Client: The target is a putative DNA-binding protein of the MmcQ/YjbR family, from Bacteroidota.

Target sequence: MNIEQLYEYCLNKKAVTEHFPFDDNVLVFKVLGKMFLLTGLDTWEKGEAAINLKCDPDYALELRETYESVEPGYHMSKKHWNTVRVYKGEISPKLLSELIDHSYDLVVKSLPKKIRASL

Starting nanobody, numbered sequentially: QVQLVESGGGSVQPGESLRLSCQASGRDFSKITMAWYRQAPGKQRELVARISYDGEIYYGDSAWGRFTISRDNTRNTVYLQMTSLNVEDTAVYYCNGFGSDDDSDTDFEIYWGRGTQVTVSS

Structure prediction before any mutation:
Amino acid sequence: MNIEQLYEYCLNKKAVTEHFPFDDNVLVFKVLGKMFLLTGLDTWEKGEAAINLKCDPDYALELRETYESVEPGYHMSKKHWNTVRVYKGEISPKLLSELIDHSYDLVVKSLPKKIRASL
Amino acid sequence: QVQLVESGGGSVQPGESLRLSCQASGRDFSKITMAWYRQAPGKQRELVARISYDGEIYYGDSAWGRFTISRDNTRNTVYLQMTSLNVEDTAVYYCNGFGSDDDSDTDFEIYWGRGTQVTVSS
């Protein structure tokens, strides 16, 4: 998956918006105002693409044990976030899409019921 | 809710040093990753340095070898020690924080200070 495919995949999800809340390098995708994906655009330019995703804590531990490319969240909650090193090629596009979906769904589930109903 | 207040900015001459401070209040500071960003006139805001809640540090290219970030969790404060300042370091310096609690399922929150001006001129 390249950066253009990531954009298309995320923006095709319901109620997703793109943001640059820190600087012009750090891309964040939000669903109804809540972040579910963070990536540094420079990592994609350097061929070192990495994505930060929210993850169920038990599932996150399983992923980190199974895949070298899945690490505790870099400079984020290590319990709730993984860093996925996409550039290593270990994580298939299908699995990456599933991990993106998992993050999105967790964030949606955390929204107040009134707000979530607009989806 | 976290509030961030910067201090220590001012005017200095090239080659001098300055120490910035950012006082955080509200949420548990020990669970928040802190950073300094800067924005010079006509430029995009850029990362200067970041220090995670567990002490991992990253320096941006502009800070490498000259600036030191540190934190004091007992005072809820993050510092930026700047040395060998030059005119290109002139900018508004912003304290930044973002938090996720390792012990809770709370969402990711991003906090900004108002900024403190640093001016380097001869």

Consultant: All structures and binding outcomes here come from computation, not experiment.

Client: The first candidate is R50Y+S52G+D102F. Binder R50 and S52 in CDR2 meet target H75, R50 with a hydrogen bond. D102 in CDR3 bonds to target S77 and touches K79.

Consultant: It underperforms badly in silico, with no reliable binding mode. Losing polar contacts at both sites may be responsible, but the edits can't be separated.

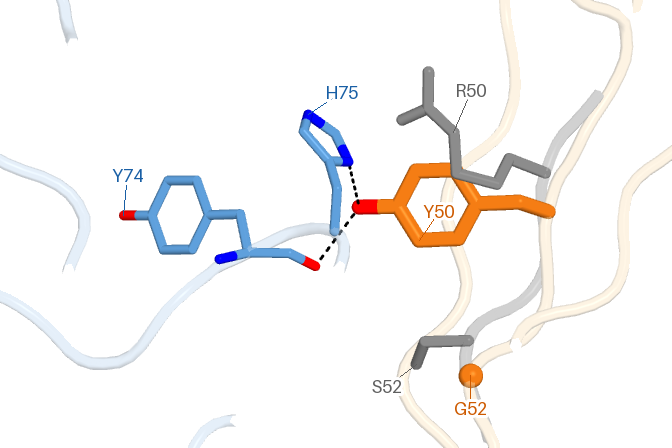
R50Y and S52G near target Y74 and H75, with old side chains gray, new ones orange and target residues blue. Each close-up shows one of several predicted models, with close polar atoms joined by dashes; a bond that most other predictions lack is treated as absent in the text.

Client: What about S100Q+D102E? Both positions lie by target S77, which S100 only grazes.

Consultant: It ties in silico, so the starting design remains the template, our running best. Q100 hydrogen-bonds to target W81 and E102's backbone to H80, but R50 loses its H75 bond, perhaps offsetting the gains.

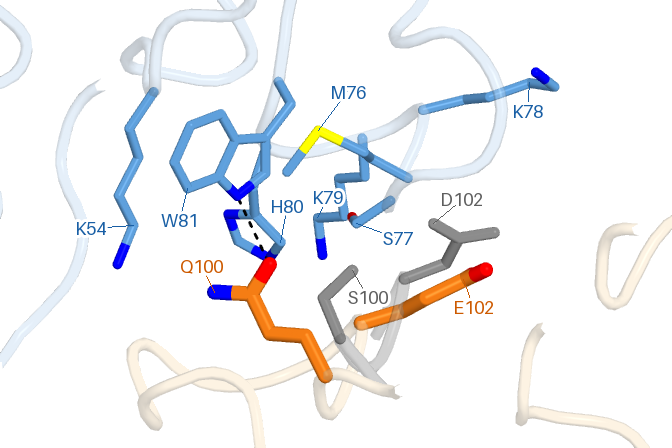
D102E and S100Q beside target S77, H80 and W81.

Client: And T33S+S100E+S104P? In CDR1, T33 bonds to target H75's backbone. In CDR3, S100 brushes target S77 and S104 brushes H80.

Consultant: That underperforms in silico. E100 bonds to target W81, but S33 drops the H75 bond and P104 hardly reaches K54. Proline may constrain the loop awkwardly here.

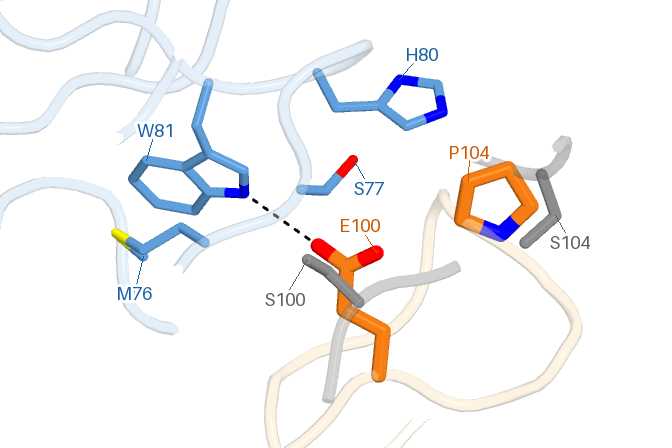
S100E and S104P near target S77, H80 and W81.

Client: Next is R50Q+D107N+I110M. R50 holds target H75, while CDR3's D107 rests against target K34 and I110 against P21 and F22.

Consultant: In silico it underperforms severely, and its placement is uncertain. Removing two charges and reshaping a hydrophobic contact offers several possible causes.

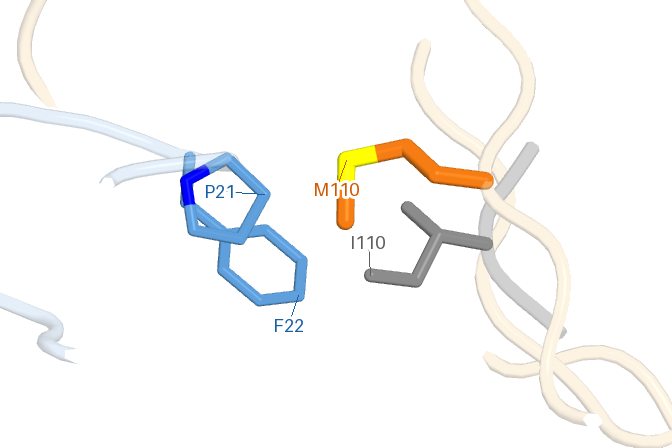
I110M beside target P21 and F22.

Client: How about S100D+D105A? These CDR3 residues only skim target S77 and K54, respectively.

Consultant: The in silico result is essentially unchanged. D100 bonds to target W81, and A105 grazes S110. Reaching W81 apparently doesn't guarantee a gain.

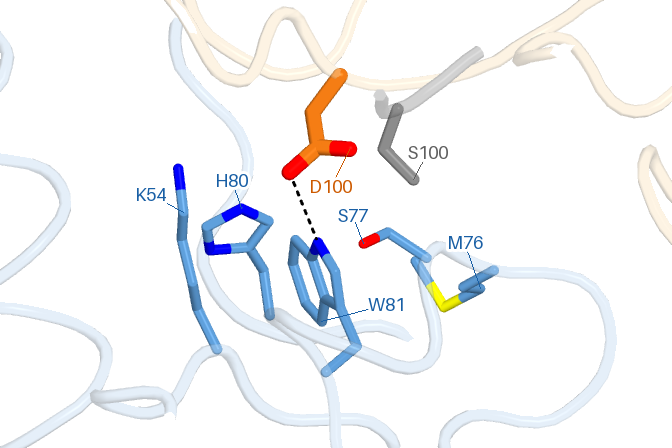
S100D near target S77 and W81.

Client: Then Y58F+F98W+D103R? CDR2's Y58 brushes target Y74 and H75. In CDR3, F98 lies against target F22 and H75, and D103 has no stable partner.

Consultant: This one underperforms in silico. F58 and R103 gain nothing. W98 adds target M76, but binder Y53 loses its bond to K78's backbone, so the larger ring may displace CDR2.

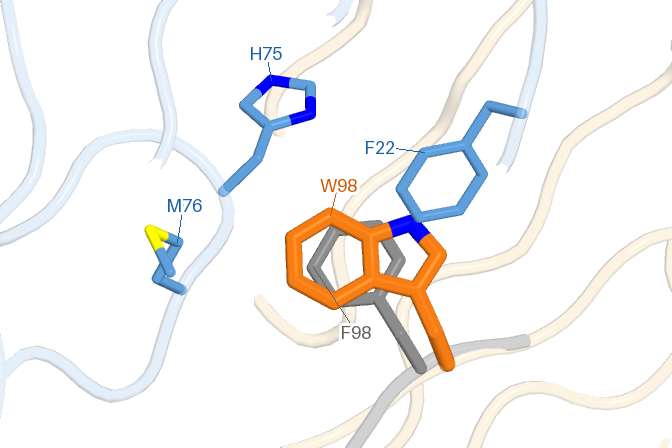
F98W among target F22, H75 and M76.

Client: What of R50K+D105N+F108D? R50 bonds to target H75, D105 skims K54, and CDR3's F108 nestles against F22, M35 and M76.

Consultant: It matches the template in silico. K50 still touches H75, N105 loses contact, and D108 forms a salt bridge with target K54. Binder F98 and I110 pick up M35, perhaps making the ring at 108 dispensable.

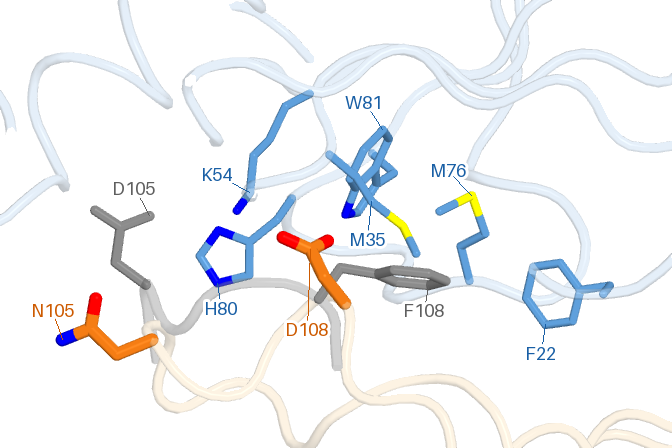
F108D and D105N near target F22, M35, K54 and M76.

Client: And T33S+Y53Q? T33 bonds to target H75's backbone. CDR2's Y53 touches target M76 and bonds to K78's backbone.

Consultant: They come out level in silico. S33 still bonds to H75, while Q53 makes only glancing contacts, suggesting the tyrosine isn't essential.

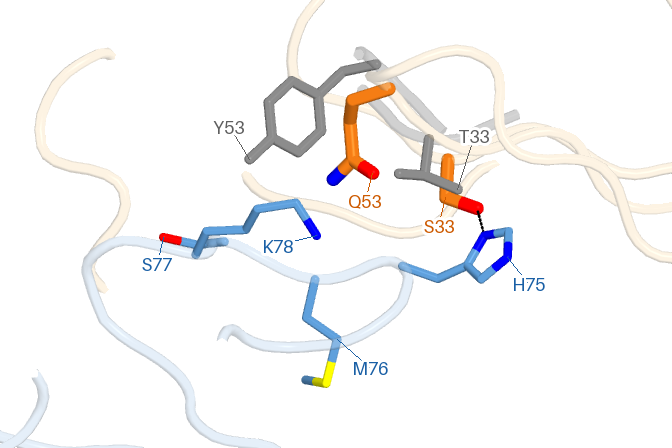
Y53Q and T33S beside target H75, M76 and K78.

Client: Consider D102E+F108P. D102 meets target S77 and K79, and F108 meets F22, M35 and M76.

Consultant: It outperforms in silico and becomes the template. E102's backbone bonds to S77, and P108 sits against M76 and W81. Binder F98 gains target M35 and L38, and D105's backbone bonds to K54. Compact, rigid proline may help CDR3 settle, though neither edit is tested alone.

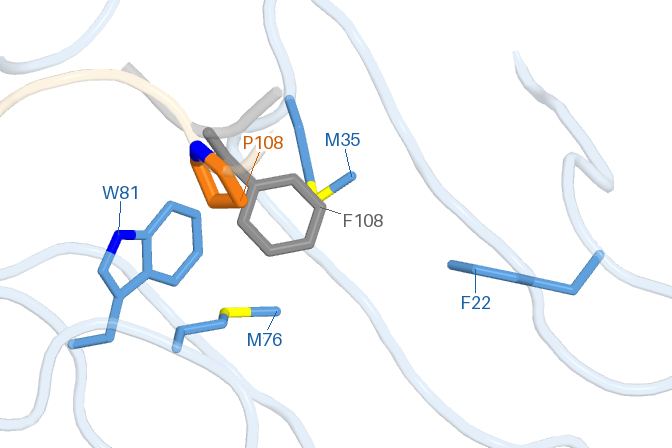
F108P among target F22, M35, M76 and W81.

Client: From that template, what about G99F+D105Y in CDR3? G99 grazes target H75, and D105 touches H80 besides bonding to K54.

Consultant: There is little difference in silico. F99 finds no lasting partner, and Y105 leans on target S110. New H75 contacts may balance the loss of binder D107's salt bridge with K34.

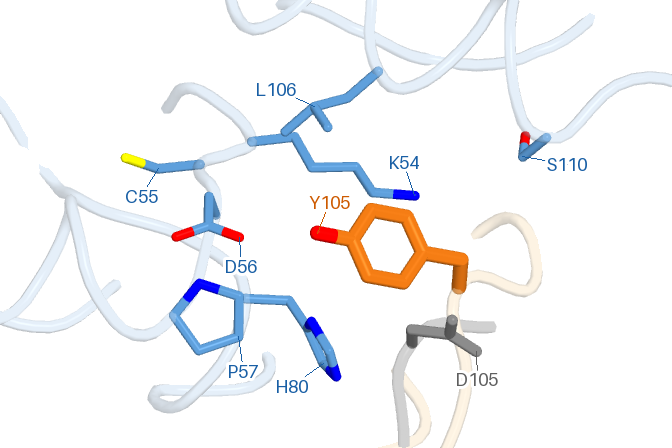
D105Y near target K54, H80 and S110.

Client: Next, I32L+E102D+I110H. CDR1's I32 has no regular contact, E102's backbone bonds to target S77, and I110 covers P21 and F22.

Consultant: It underperforms by a wide margin in silico. L32 stays free, D102 bonds to S77 and H80, and H110 keeps the same partners. The contacts don't explain so large a drop, though polar histidine may suit that hydrophobic patch poorly.

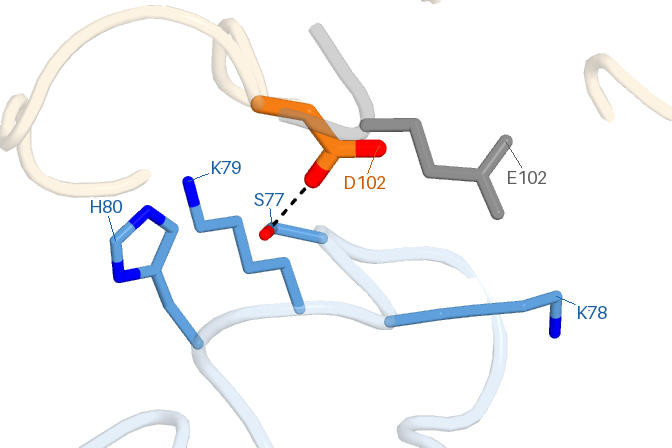
E102D beside target S77 through H80.

Client: And T33S+E102D+P108F? T33 now just brushes target H75, E102 bonds to S77, and P108 touches M76 and W81.

Consultant: In silico, it underperforms heavily. S33 bonds to H75's backbone, but D102 loses its hold and F108 trades W81 for M35. Since T33S was tolerated earlier, undoing the CDR3 pair is the likelier cause.

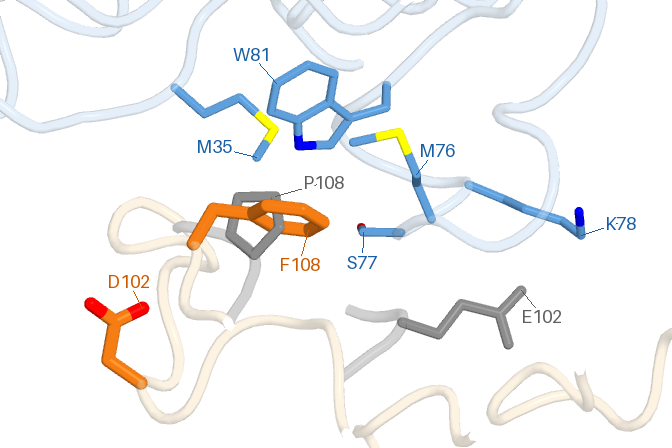
P108F and E102D near target M35, M76, S77 and W81.

Client: What about E102D+S104Y+I110N? The backbones of E102 and S104 bond to target S77 and H80, respectively, and I110 lies over P21 and F22.

Consultant: The candidate underperforms in silico. D102 bonds to S77, K78 and K79, and N110 to P21's backbone, but Y104 loses the H80 bond. The added bonds may not repay that loss and the weaker hydrophobic cover on F22.

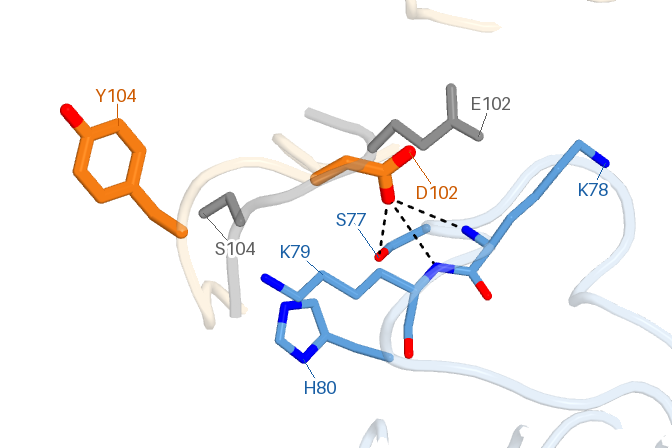
E102D and S104Y along target S77 through H80.

Client: How does T33N+Y58D+S100Q fare? T33 skims target H75, Y58 has no consistent contact, and S100 skims S77.

Consultant: It outperforms in silico, and all three edits enter the template. N33 touches H75 and bonds to its backbone, D58 bonds to target Y74, and Q100 rests on S77 while bonding to W81. Turning loose positions into polar anchors plausibly helps, though the credit can't be divided.

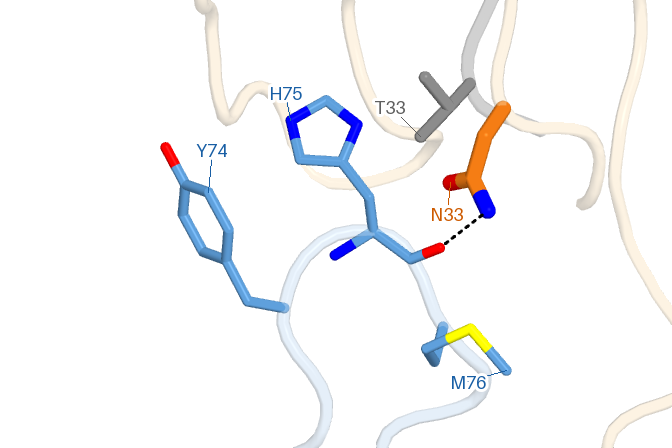
T33N beside target Y74, H75 and M76.

Client: Then D58Y+E102D+P108F? D58 bonds to target Y74, E102 bonds along S77 through H80, and P108 touches M35 and W81.

Consultant: That underperforms sharply in silico. Y58 loses the Y74 bond, and D102 no longer reaches the K78 and K79 backbones, although F108 adds M76. The lost bonds probably contribute.

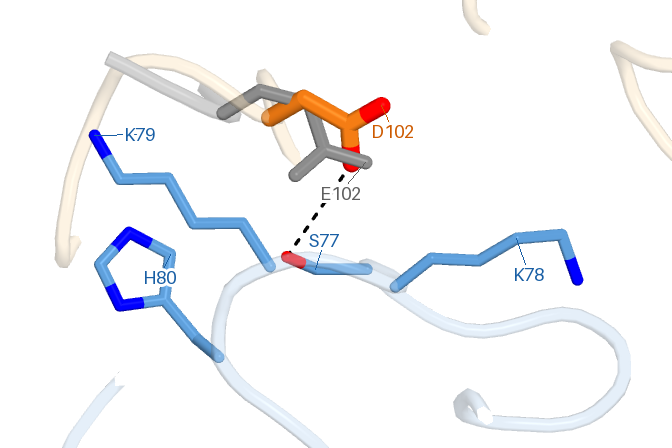
E102D next to target S77, K78, K79 and H80.

Client: And D54G+D58N+D105Y? Binder D54 in CDR2 forms a salt bridge with target K78, D58 bonds to Y74, and D105 pairs with target K54.

Consultant: It underperforms greatly in silico. G54 loses contact, N58 merely brushes Y74 and H75, and Y105 lies against H80. Removing three acids likely hurts on this lysine-rich surface. D105Y was tolerated on an earlier template, which tentatively points to CDR2.

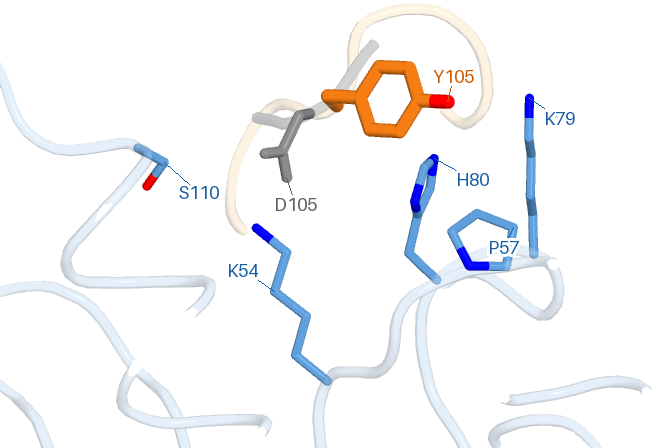
D105Y near target K54, H80 and S110.

Client: Which design is best overall?

Consultant: The one carrying T33N+Y58D+S100Q+D102E+F108P. It far outperforms the start in silico, with a confidently predicted interface.

Final sequence: QVQLVESGGGSVQPGESLRLSCQASGRDFSKINMAWYRQAPGKQRELVARISYDGEIDYGDSAWGRFTISRDNTRNTVYLQMTSLNVEDTAVYYCNGFGQDEDSDTDPEIYWGRGTQVTVSS

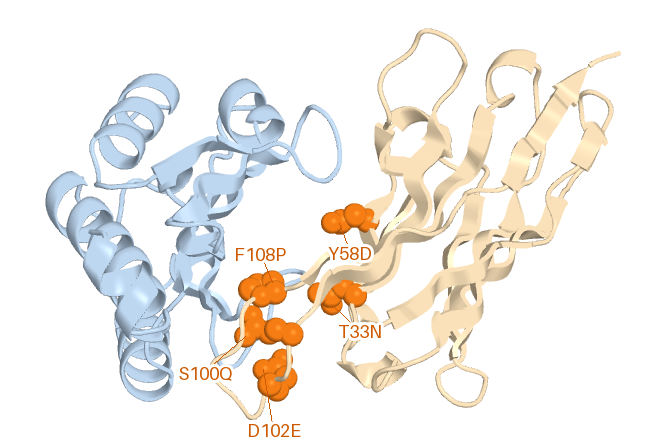
The final complex, target pale blue and binder pale orange, with side chains that differ from the start as orange spheres.

Client: So what does this target want from a binder?

Consultant: The predictions favor hydrophobic cover for target F22 and neighboring P21 and M35, supplied by binder Y37, F98, I110 and W112, with compact P108 against M35 and W81.

Along the target's Y74 to W81 stretch, they favor hydrogen-bonding side chains: N33 for H75, D58 for Y74, Q100 for W81 and E102 for S77 through K79. Position 50 seems to prefer a long, basic residue beside H75. Binder acids D54 and E56 pair with target K78, D105 with K54, and D107 with K34.

They argue against stripping CDR2's acids, shortening E102, restoring F108, replacing I110, or putting proline or tyrosine at 104. Because every edit comes with others, these preferences remain inferences.